# Mutating an antibody Fv against a winged helix-turn-helix protein

The target, a winged helix-turn-helix domain-containing protein from Bacteroidales: MDKTTIGVNAGIVWRTIDSSGRAWKYEELKKETKLSDRDLNAAIGWLARENKIEFDSEMPDGEEVMHVEMNVYF

The starting Fv: VH: EVQLVQSGAEVKKPGASVKVSCKASGYDFSYYKMHWVRQAPGQGLEWIGYILPIVGKPTYRRKFQGRVTMTADTSTSTVYMELSSLRSEDTAVYYCARIGASSGGRGYLHYWGQGTLVTVSS VL: DVQVTQSPSSLSASVGDRVTITCRSSQSLLYPTGKNVLSWYLHKPGKAPQLLIYEASTRASGVPDRFSGSGSGTDFTLTISSLQPEDFATYYCQQALKNPWTFGQGTKVEIK

Co-folded model of the target and the binder:
């Protein structure tokens, strides 16, 4: 795993969330992207560092969801 | 089957507010953004913004910032759009809409409410 | 903001005619996946808009194959190969690459 791979996977994850128009639970996103836990979490960390992903845990069951703002670039 | 059912037509005076509802069924309401689009008579379609119900966080087109408020009630699967300080040019049919869920697709509005006519007249 | 401009603004046609409507964007609509984020809608008075084409060329489910979309980057075309009575409506293109999402001004297809 290197910086290029993490960046490519971050792009995949961001586009998956953005194009869906919905918020995602972790396991749903893992299934859809087909990424390993290691690759997926590294990609999420990249997006979080770039302020391109949002986390919310105010759901009744406390389960975290991930979503993106409708921004102009990836 | 996804269905979006909107509240009925409204007649308002300039300076008033209007609140339009959109009740969703047939999908996991809280997880999908709900968009609002309007069409004034003789004009094209105009995107207003969206709300993500699970977060309750709206995003508005800059033109409407400060006059529009979107809220969601997850217990009734209903989104509300309120437009304040109404002017005659706000006369339009207001639609709620949701994007289609398909792999690789982005930003196409597949599911639409039936529309709510809001008339602003002196 | 990304502007999309349709041509023509209106046209008159007969049942069976081939109709072509163009949409030009002020910026490329190419998304990082290589797909163009442009959609076409049909809209009749008193009804909700109906999605016809998304990603420039992909027909939405249930849309007849007489509707086709083409183009890339900034120039896009909607074609109706043989106009039917139910096709007399106003057509809109829409970009969803950039916030705010924007629609073309519309093309009204009328009975000759």
């Amino acid at each position: 795993m290197d910086k290029t791979t993490i960046g490519v996977n971050a792009g995949i994850v961001w586009r998956t969330i953005d194009s869906s128009g919905r918020a995602w639970k972790y396991e749903e996103l893992k299934k859809e992207t087909k990424l390993s836990d290691r690759d997926l979490n590294a990609a999420i960390g990249w997006l979080a560092r770039e302020n391109k992903i949002e986390f919310d845990s105010e759901m009744p069951d406390g389960e975290e969801v991930m979503h993106v703002e409708m921004n102009v670039y990836f | 089957e996804v269905q979006l059912v909107q509240s009925g037509a409204e007649v308002k005076k300039p300076g008033a507010s209007v609140k339009v509802s959109c009740k969703a069924s047939g999908y996991d309401f809280s997880y999908y953004k709900m968009h609002w689009v309007r069409q004034a008579p003789g004009q094209g379609l105009e995107w207003i913004g969206y709300i993500l119900p699970i977060v309750g966080k709206p995003t508005y087109r800059r033109k409407f910032q400060g006059r529009v408020t979107m809220t969601a009630d997850t217990s009734t699967s209903t989104v509300y759009m309120e437009l304040s300080s109404l002017r005659s040019e706000d006369t339009a049919v207001y639609y709620c809409a949701r994007i289609g869920a398909s792999s690789g697709g982005r930003g196409y509005l597949h599911y639409w409410g039936q529309g709510t006519l809001v008339t602003v007249s002196s | 903001d990304v502007q999309v401009t349709q041509s023509p603004s209106s046209l008159s046609a007969s049942v069976g005619d081939r109709v072509t409507i163009t949409c030009r964007s002020s910026q490329s609509l190419l998304y990082p996946t290589g797909k163009n984020v442009l959609s076409w809608y049909l809209h009749k008075p008193g009804k909700a808009p109906q999605l016809l084409i998304y990603e420039a060329s992909t027909r939405a489910s249930g849309v007849p194959d007489r509707f086709s979309g083409s183009g890339s980057g900034t120039d896009f075309t909607l074609t109706i190969s043989s106009l039917q009575p139910e096709d007399f409506a106003t057509y809109y293109c829409q970009q969803a690459l950039k916030n705010p999402w924007t629609f073309g001004q519309g093309t009204k297809v009328e009975i000759k």

The site spans the target's helical W14–S20 stretch, the following loop, strand residues including V65 and H67, and a loop carrying E69, M70 and N71. Numbering is sequential along each chain. All structures, and all judgments of stronger, weaker or unchanged binding, are computed rather than measured. Each trial mutates the parent sequence, the best design so far.

## Trial 1: heavy-chain I99N

What does a polar side chain do at this CDR-H3 position?

Prediction: The mutation is predicted to be harmful. Isoleucine rests against target S20 and G21, whereas asparagine reaches only G21, and heavy-chain R106 loses target S19. A nonpolar side chain may fit better here.

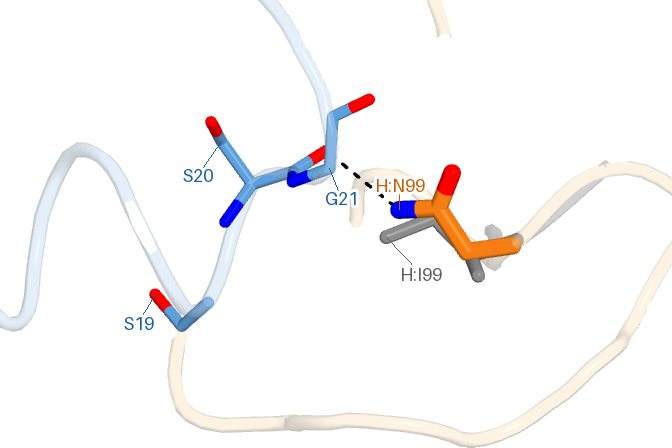
Heavy-chain I99N near target S19, S20 and G21, with the old side chain gray, the new orange and target residues blue. Here and below, any dashes link polar atoms that lie close in one sampled model; the description keeps to bonds found in a majority of the models.

## Trial 2: heavy-chain I54W and light-chain N99K

How do larger residues fare in CDR-H2 and CDR-L3?

Prediction: Modelled binding is far weaker. The original residues touch target V65 and M70, respectively, but the variant cannot be placed reliably. Crowding by either replacement is only a possibility.

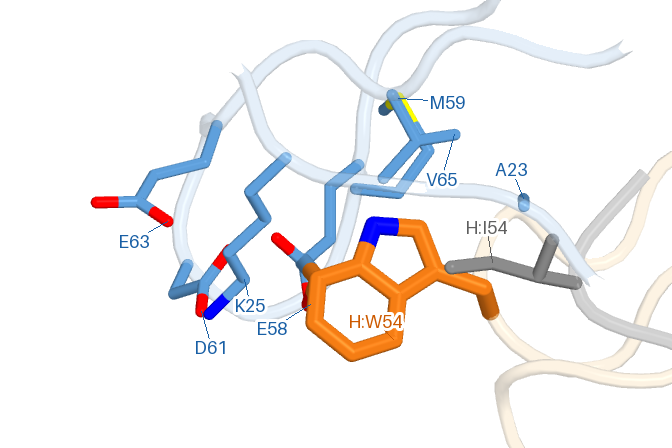
Heavy-chain I54W with target residues including E58, M59 and V65.

## Trial 3: light-chain N99T

What happens with threonine at this CDR-L3 position?

Prediction: Predicted binding is stronger, and this becomes the parent sequence. Threonine keeps asparagine's contact with target M70 and adds packing and hydrogen bonds with N71. These plausibly outweigh losses elsewhere, including heavy-chain Y50's hydrogen bond to the target backbone.

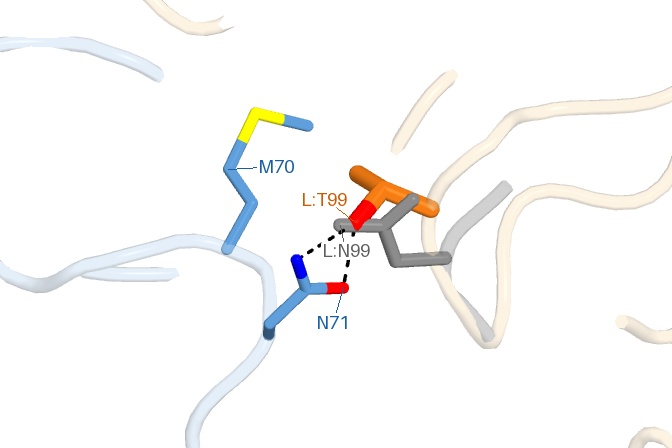
Light-chain N99T beside target M70 and N71.

## Trial 4: heavy-chain I99A and light-chain T33S/T99N/W101L

What if asparagine returns while three other side chains shrink?

Prediction: The combination is predicted to be very harmful. Heavy-chain A99 loses target G21, light-chain S33 only grazes target R15, and light-chain N99 lacks threonine's side-chain hydrogen bond to target N71. Light-chain L101 still meets target M70. Several small losses may add up.

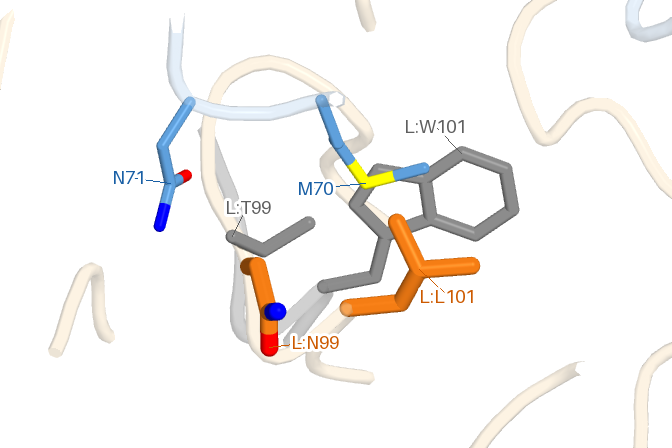
Light-chain T99N/W101L beside target M70 and N71.

## Trial 5: heavy-chain Y50T/I54V/I99V/A101G

What comes of trimming CDR-H2 and CDR-H3?

Prediction: Computed binding strengthens, and all four mutations carry forward. Heavy-chain T50 retains target M70, heavy-chain V54 shifts from target V65 to E58, and the two CDR-H3 replacements skim the surface around target S20. These contacts do not clearly explain the gain.

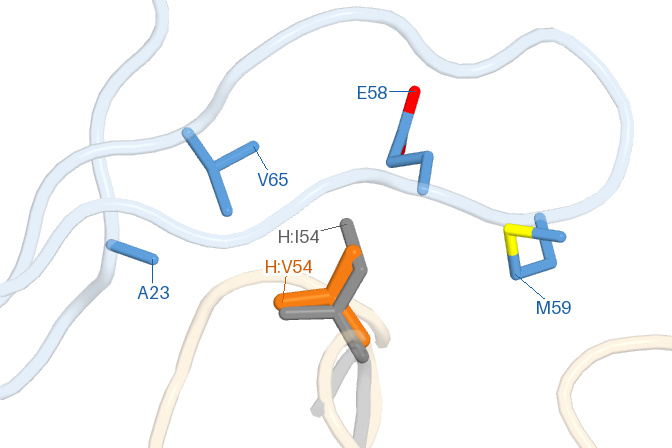
Heavy-chain I54V with target A23, E58, M59 and V65.

## Trial 6: heavy-chain Y31D/Y32S/K57E and light-chain P32L

How does a more acidic, less aromatic surface fare?

Prediction: Much weaker binding is expected, and no reliable complex emerges. In the parent sequence, the CDR-H1 tyrosines cover target residues including R22, K25 and E58, the CDR-H2 lysine pairs with target E69, and the proline brushes target F74. Lost ring packing and repulsion between acids could both contribute.

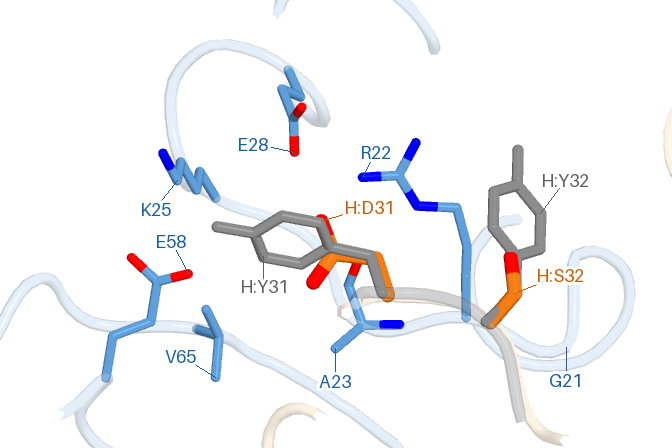
Heavy-chain Y31D/Y32S, overlaid on the parent sequence's pose, near target R22, A23, K25 and E58.

## Trial 7: heavy-chain R106K

Does it matter which positive residue sits here in CDR-H3?

Prediction: Lysine is predicted to be helpful and joins the parent sequence. It preserves arginine's salt bridge to target D18 and adds contact with S19. Its smaller charged tip may settle more easily against the helix.

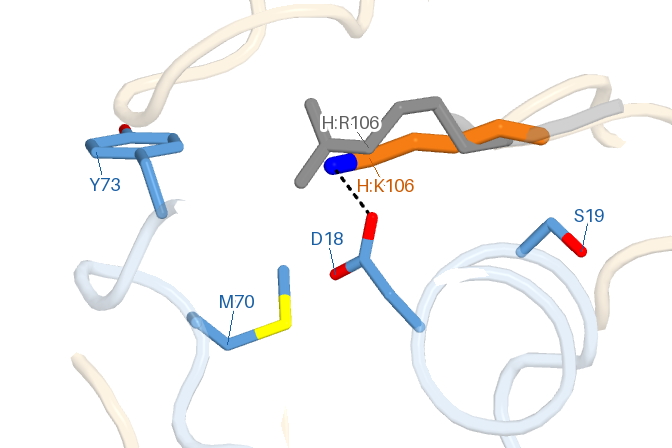
Heavy-chain R106K with target D18, S19, M70 and Y73.

## Trial 8: heavy-chain Y32F/T50Y and light-chain T99S/W101Y

What follows from exchanging aromatic and hydroxyl-bearing residues?

Prediction: Predicted binding is far weaker. Heavy-chain F32 still lies against target R22, but the other three positions all lose their packing against target M70. Dismantling this methionine's hydrophobic surroundings is a likely cause, though no single mutation is isolated.

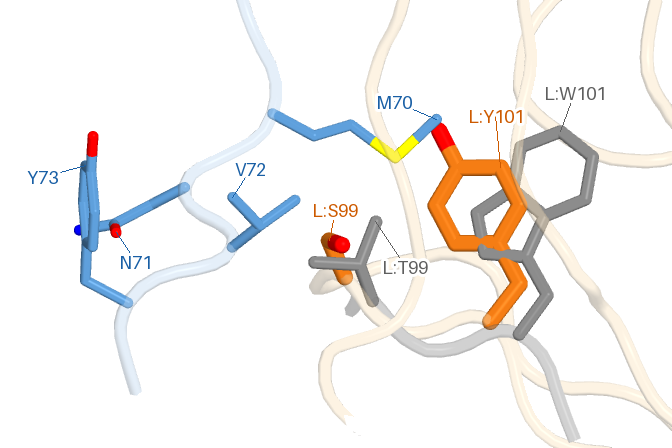
Light-chain T99S/W101Y beside target M70, N71, V72 and Y73.

## Trial 9: heavy-chain S30A

What does removing this CDR-H1 hydroxyl do?

Prediction: The mutation is predicted to be harmless but offers no clear gain, so serine stays. Neither residue consistently contacts the target, which probably explains the tolerance.

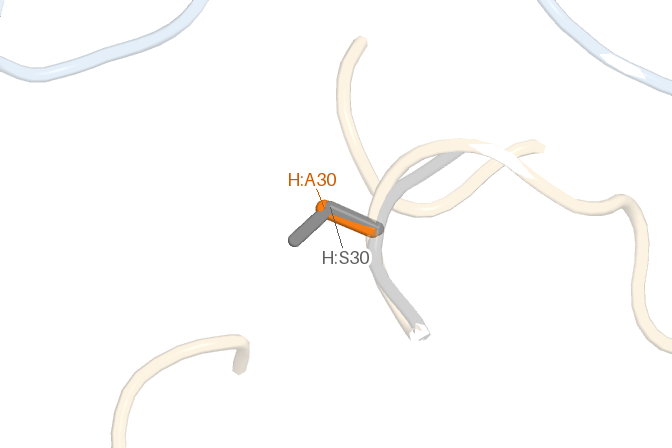
Heavy-chain S30A, with no target residue near enough to show.

## Trial 10: heavy-chain K106L

How does leucine compare with the CDR-H3 lysine?

Prediction: Modelled binding weakens sharply. Leucine still touches target S19 but loses D18 altogether. Hydrocarbon packing apparently cannot replace the salt bridge.

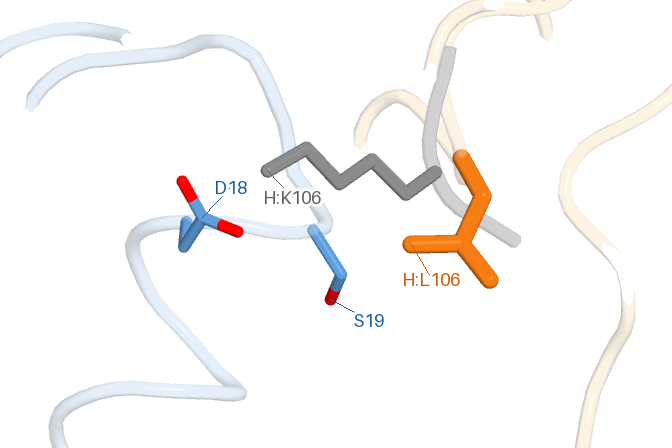
Heavy-chain K106L beside target D18 and S19.

## Trial 11: light-chain A96G

What does glycine do in CDR-L3?

Prediction: It is predicted to be harmful. Neither residue steadily touches the target, yet heavy-chain K33 and T59 lose target M70 while CDR-H3 gains backbone hydrogen bonds. Glycine may loosen the loop and shift the interface indirectly.

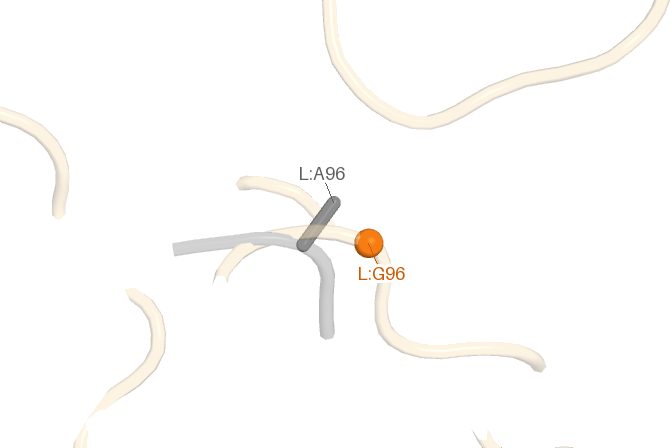
Light-chain A96G, with no target residue within drawing range.

## Trial 12: heavy-chain K57T/V99T

What if threonine replaces both a charged and a nonpolar residue?

Prediction: Computed binding is weaker. Heavy-chain T57 loses the salt bridge to target E69, while heavy-chain T99 brushes target S20 and G21 as valine does. The lost charge pair seems the likelier cause, although added polarity in CDR-H3 may contribute.

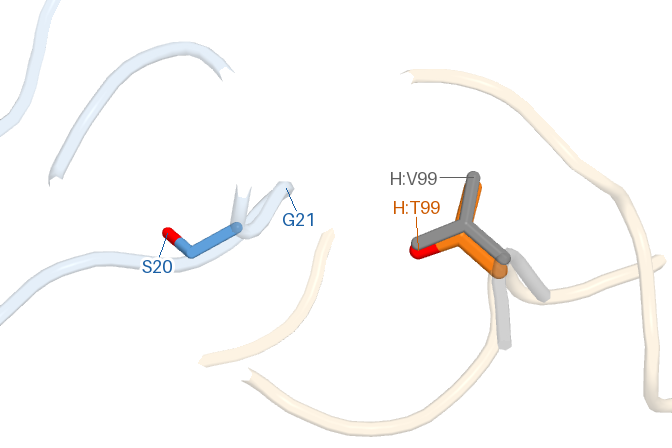
Heavy-chain V99T beside target S20 and G21.

## Trial 13: heavy-chain Y31V/K57D/T59S/G104A

How do these mutations across the three heavy-chain loops fare?

Prediction: Together they are predicted to be harmful. Valine keeps tyrosine's backbone hydrogen bond to target A23 but loses K25 and V65. The other mutations give up, respectively, the salt bridge to target E69, packing against M70 and a glancing contact with S19. Any of these losses could matter.

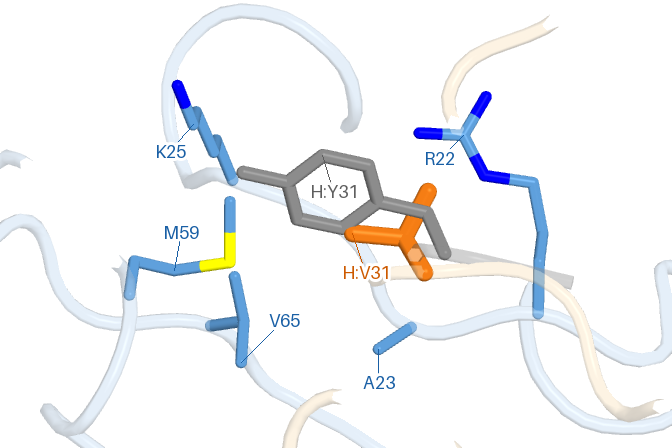
Heavy-chain Y31V with target R22, A23, K25, M59 and V65.

## Trial 14: heavy-chain Y108E and light-chain N36Y

What happens when CDR-H3 loses a tyrosine and CDR-L1 gains one?

Prediction: Binding is expected to be stronger, and both mutations are kept. Neither position steadily contacts the target, before or after. However, light-chain Y31 gains a hydrogen bond to target S19's backbone, and light-chain P32 and T33 meet target W14 and R15. The pair may help position CDR-L1.

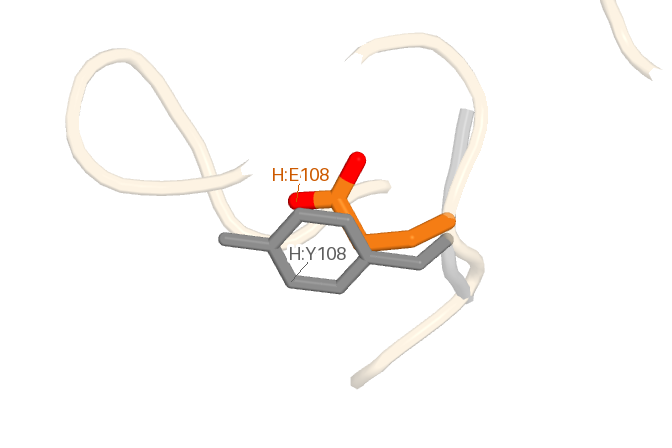
Heavy-chain Y108E, with no target residue close enough to draw.

## Trial 15: heavy-chain K106Y

How does tyrosine compare with the CDR-H3 lysine?

Prediction: This mutation is predicted to be very harmful. Like leucine, tyrosine keeps target S19 and loses the salt bridge to D18. Two quite different neutral residues faring alike suggests that the charge matters.

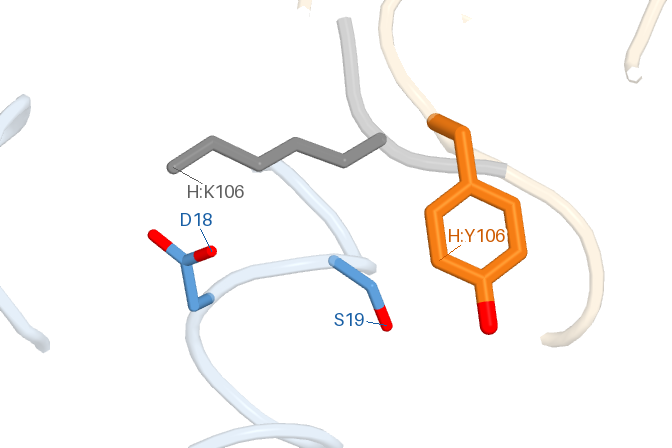
Heavy-chain K106Y beside target D18 and S19.

## Trial 16: heavy-chain Y31E/V54L/K57H/K106R

What if arginine returns alongside mutations in CDR-H1 and CDR-H2?

Prediction: Predicted binding is far weaker, with no dependable model of the complex. In the parent sequence, the tyrosine and valine touch target E58, and the lysines pair with target E69 and D18. The new glutamate might repel target E58, and mostly neutral histidine would pair poorly with E69, but individual effects are unresolved.

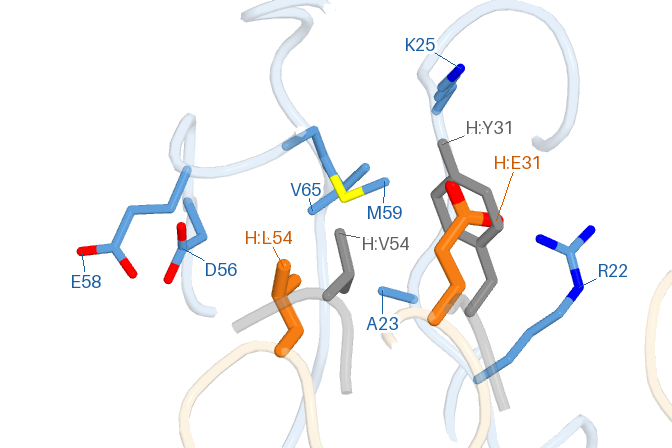
Heavy-chain Y31E/V54L with target residues including K25, D56, E58 and V65.

## The resulting design

The best design comes from trial 14, and its predicted binding is far stronger than the starting Fv's, with a confidently modelled interface. It carries heavy-chain Y50T/I54V/I99V/A101G/R106K/Y108E and light-chain N36Y/N99T.

Its sequence: VH: EVQLVQSGAEVKKPGASVKVSCKASGYDFSYYKMHWVRQAPGQGLEWIGTILPVVGKPTYRRKFQGRVTMTADTSTSTVYMELSSLRSEDTAVYYCARVGGSSGGKGELHYWGQGTLVTVSS VL: DVQVTQSPSSLSASVGDRVTITCRSSQSLLYPTGKYVLSWYLHKPGKAPQLLIYEASTRASGVPDRFSGSGSGTDFTLTISSLQPEDFATYYCQQALKTPWTFGQGTKVEIK

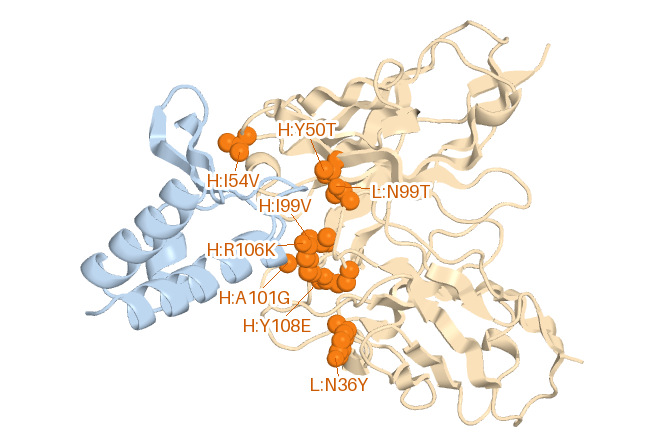
The final complex, with the target pale blue, the Fv pale orange and side chains that differ from the start as orange spheres.

## What does this target want from a binder?

The predictions favor positive charges opposite target D18 and E69. The clearest case is heavy-chain 106, where lysine beats arginine and far outperforms leucine or tyrosine. Heavy-chain K57 also appears valuable, though it is only replaced alongside other mutations.

They also favor surrounding target M70 with the nonpolar parts of heavy-chain K33, T50 and T59 and light-chain T99 and W101, with the light-chain threonine hydrogen-bonding to target N71. Aromatic residues cover the flanks: heavy-chain Y31 and Y32 near target R22–K25, and light-chain Y31 against the helix.

The computed results argue against neutralizing either salt bridge, uncovering target M70, or introducing heavy-chain N99 or light-chain G96. On the less direct evidence of combined mutations, they also discourage removing the heavy-chain Y31 ring.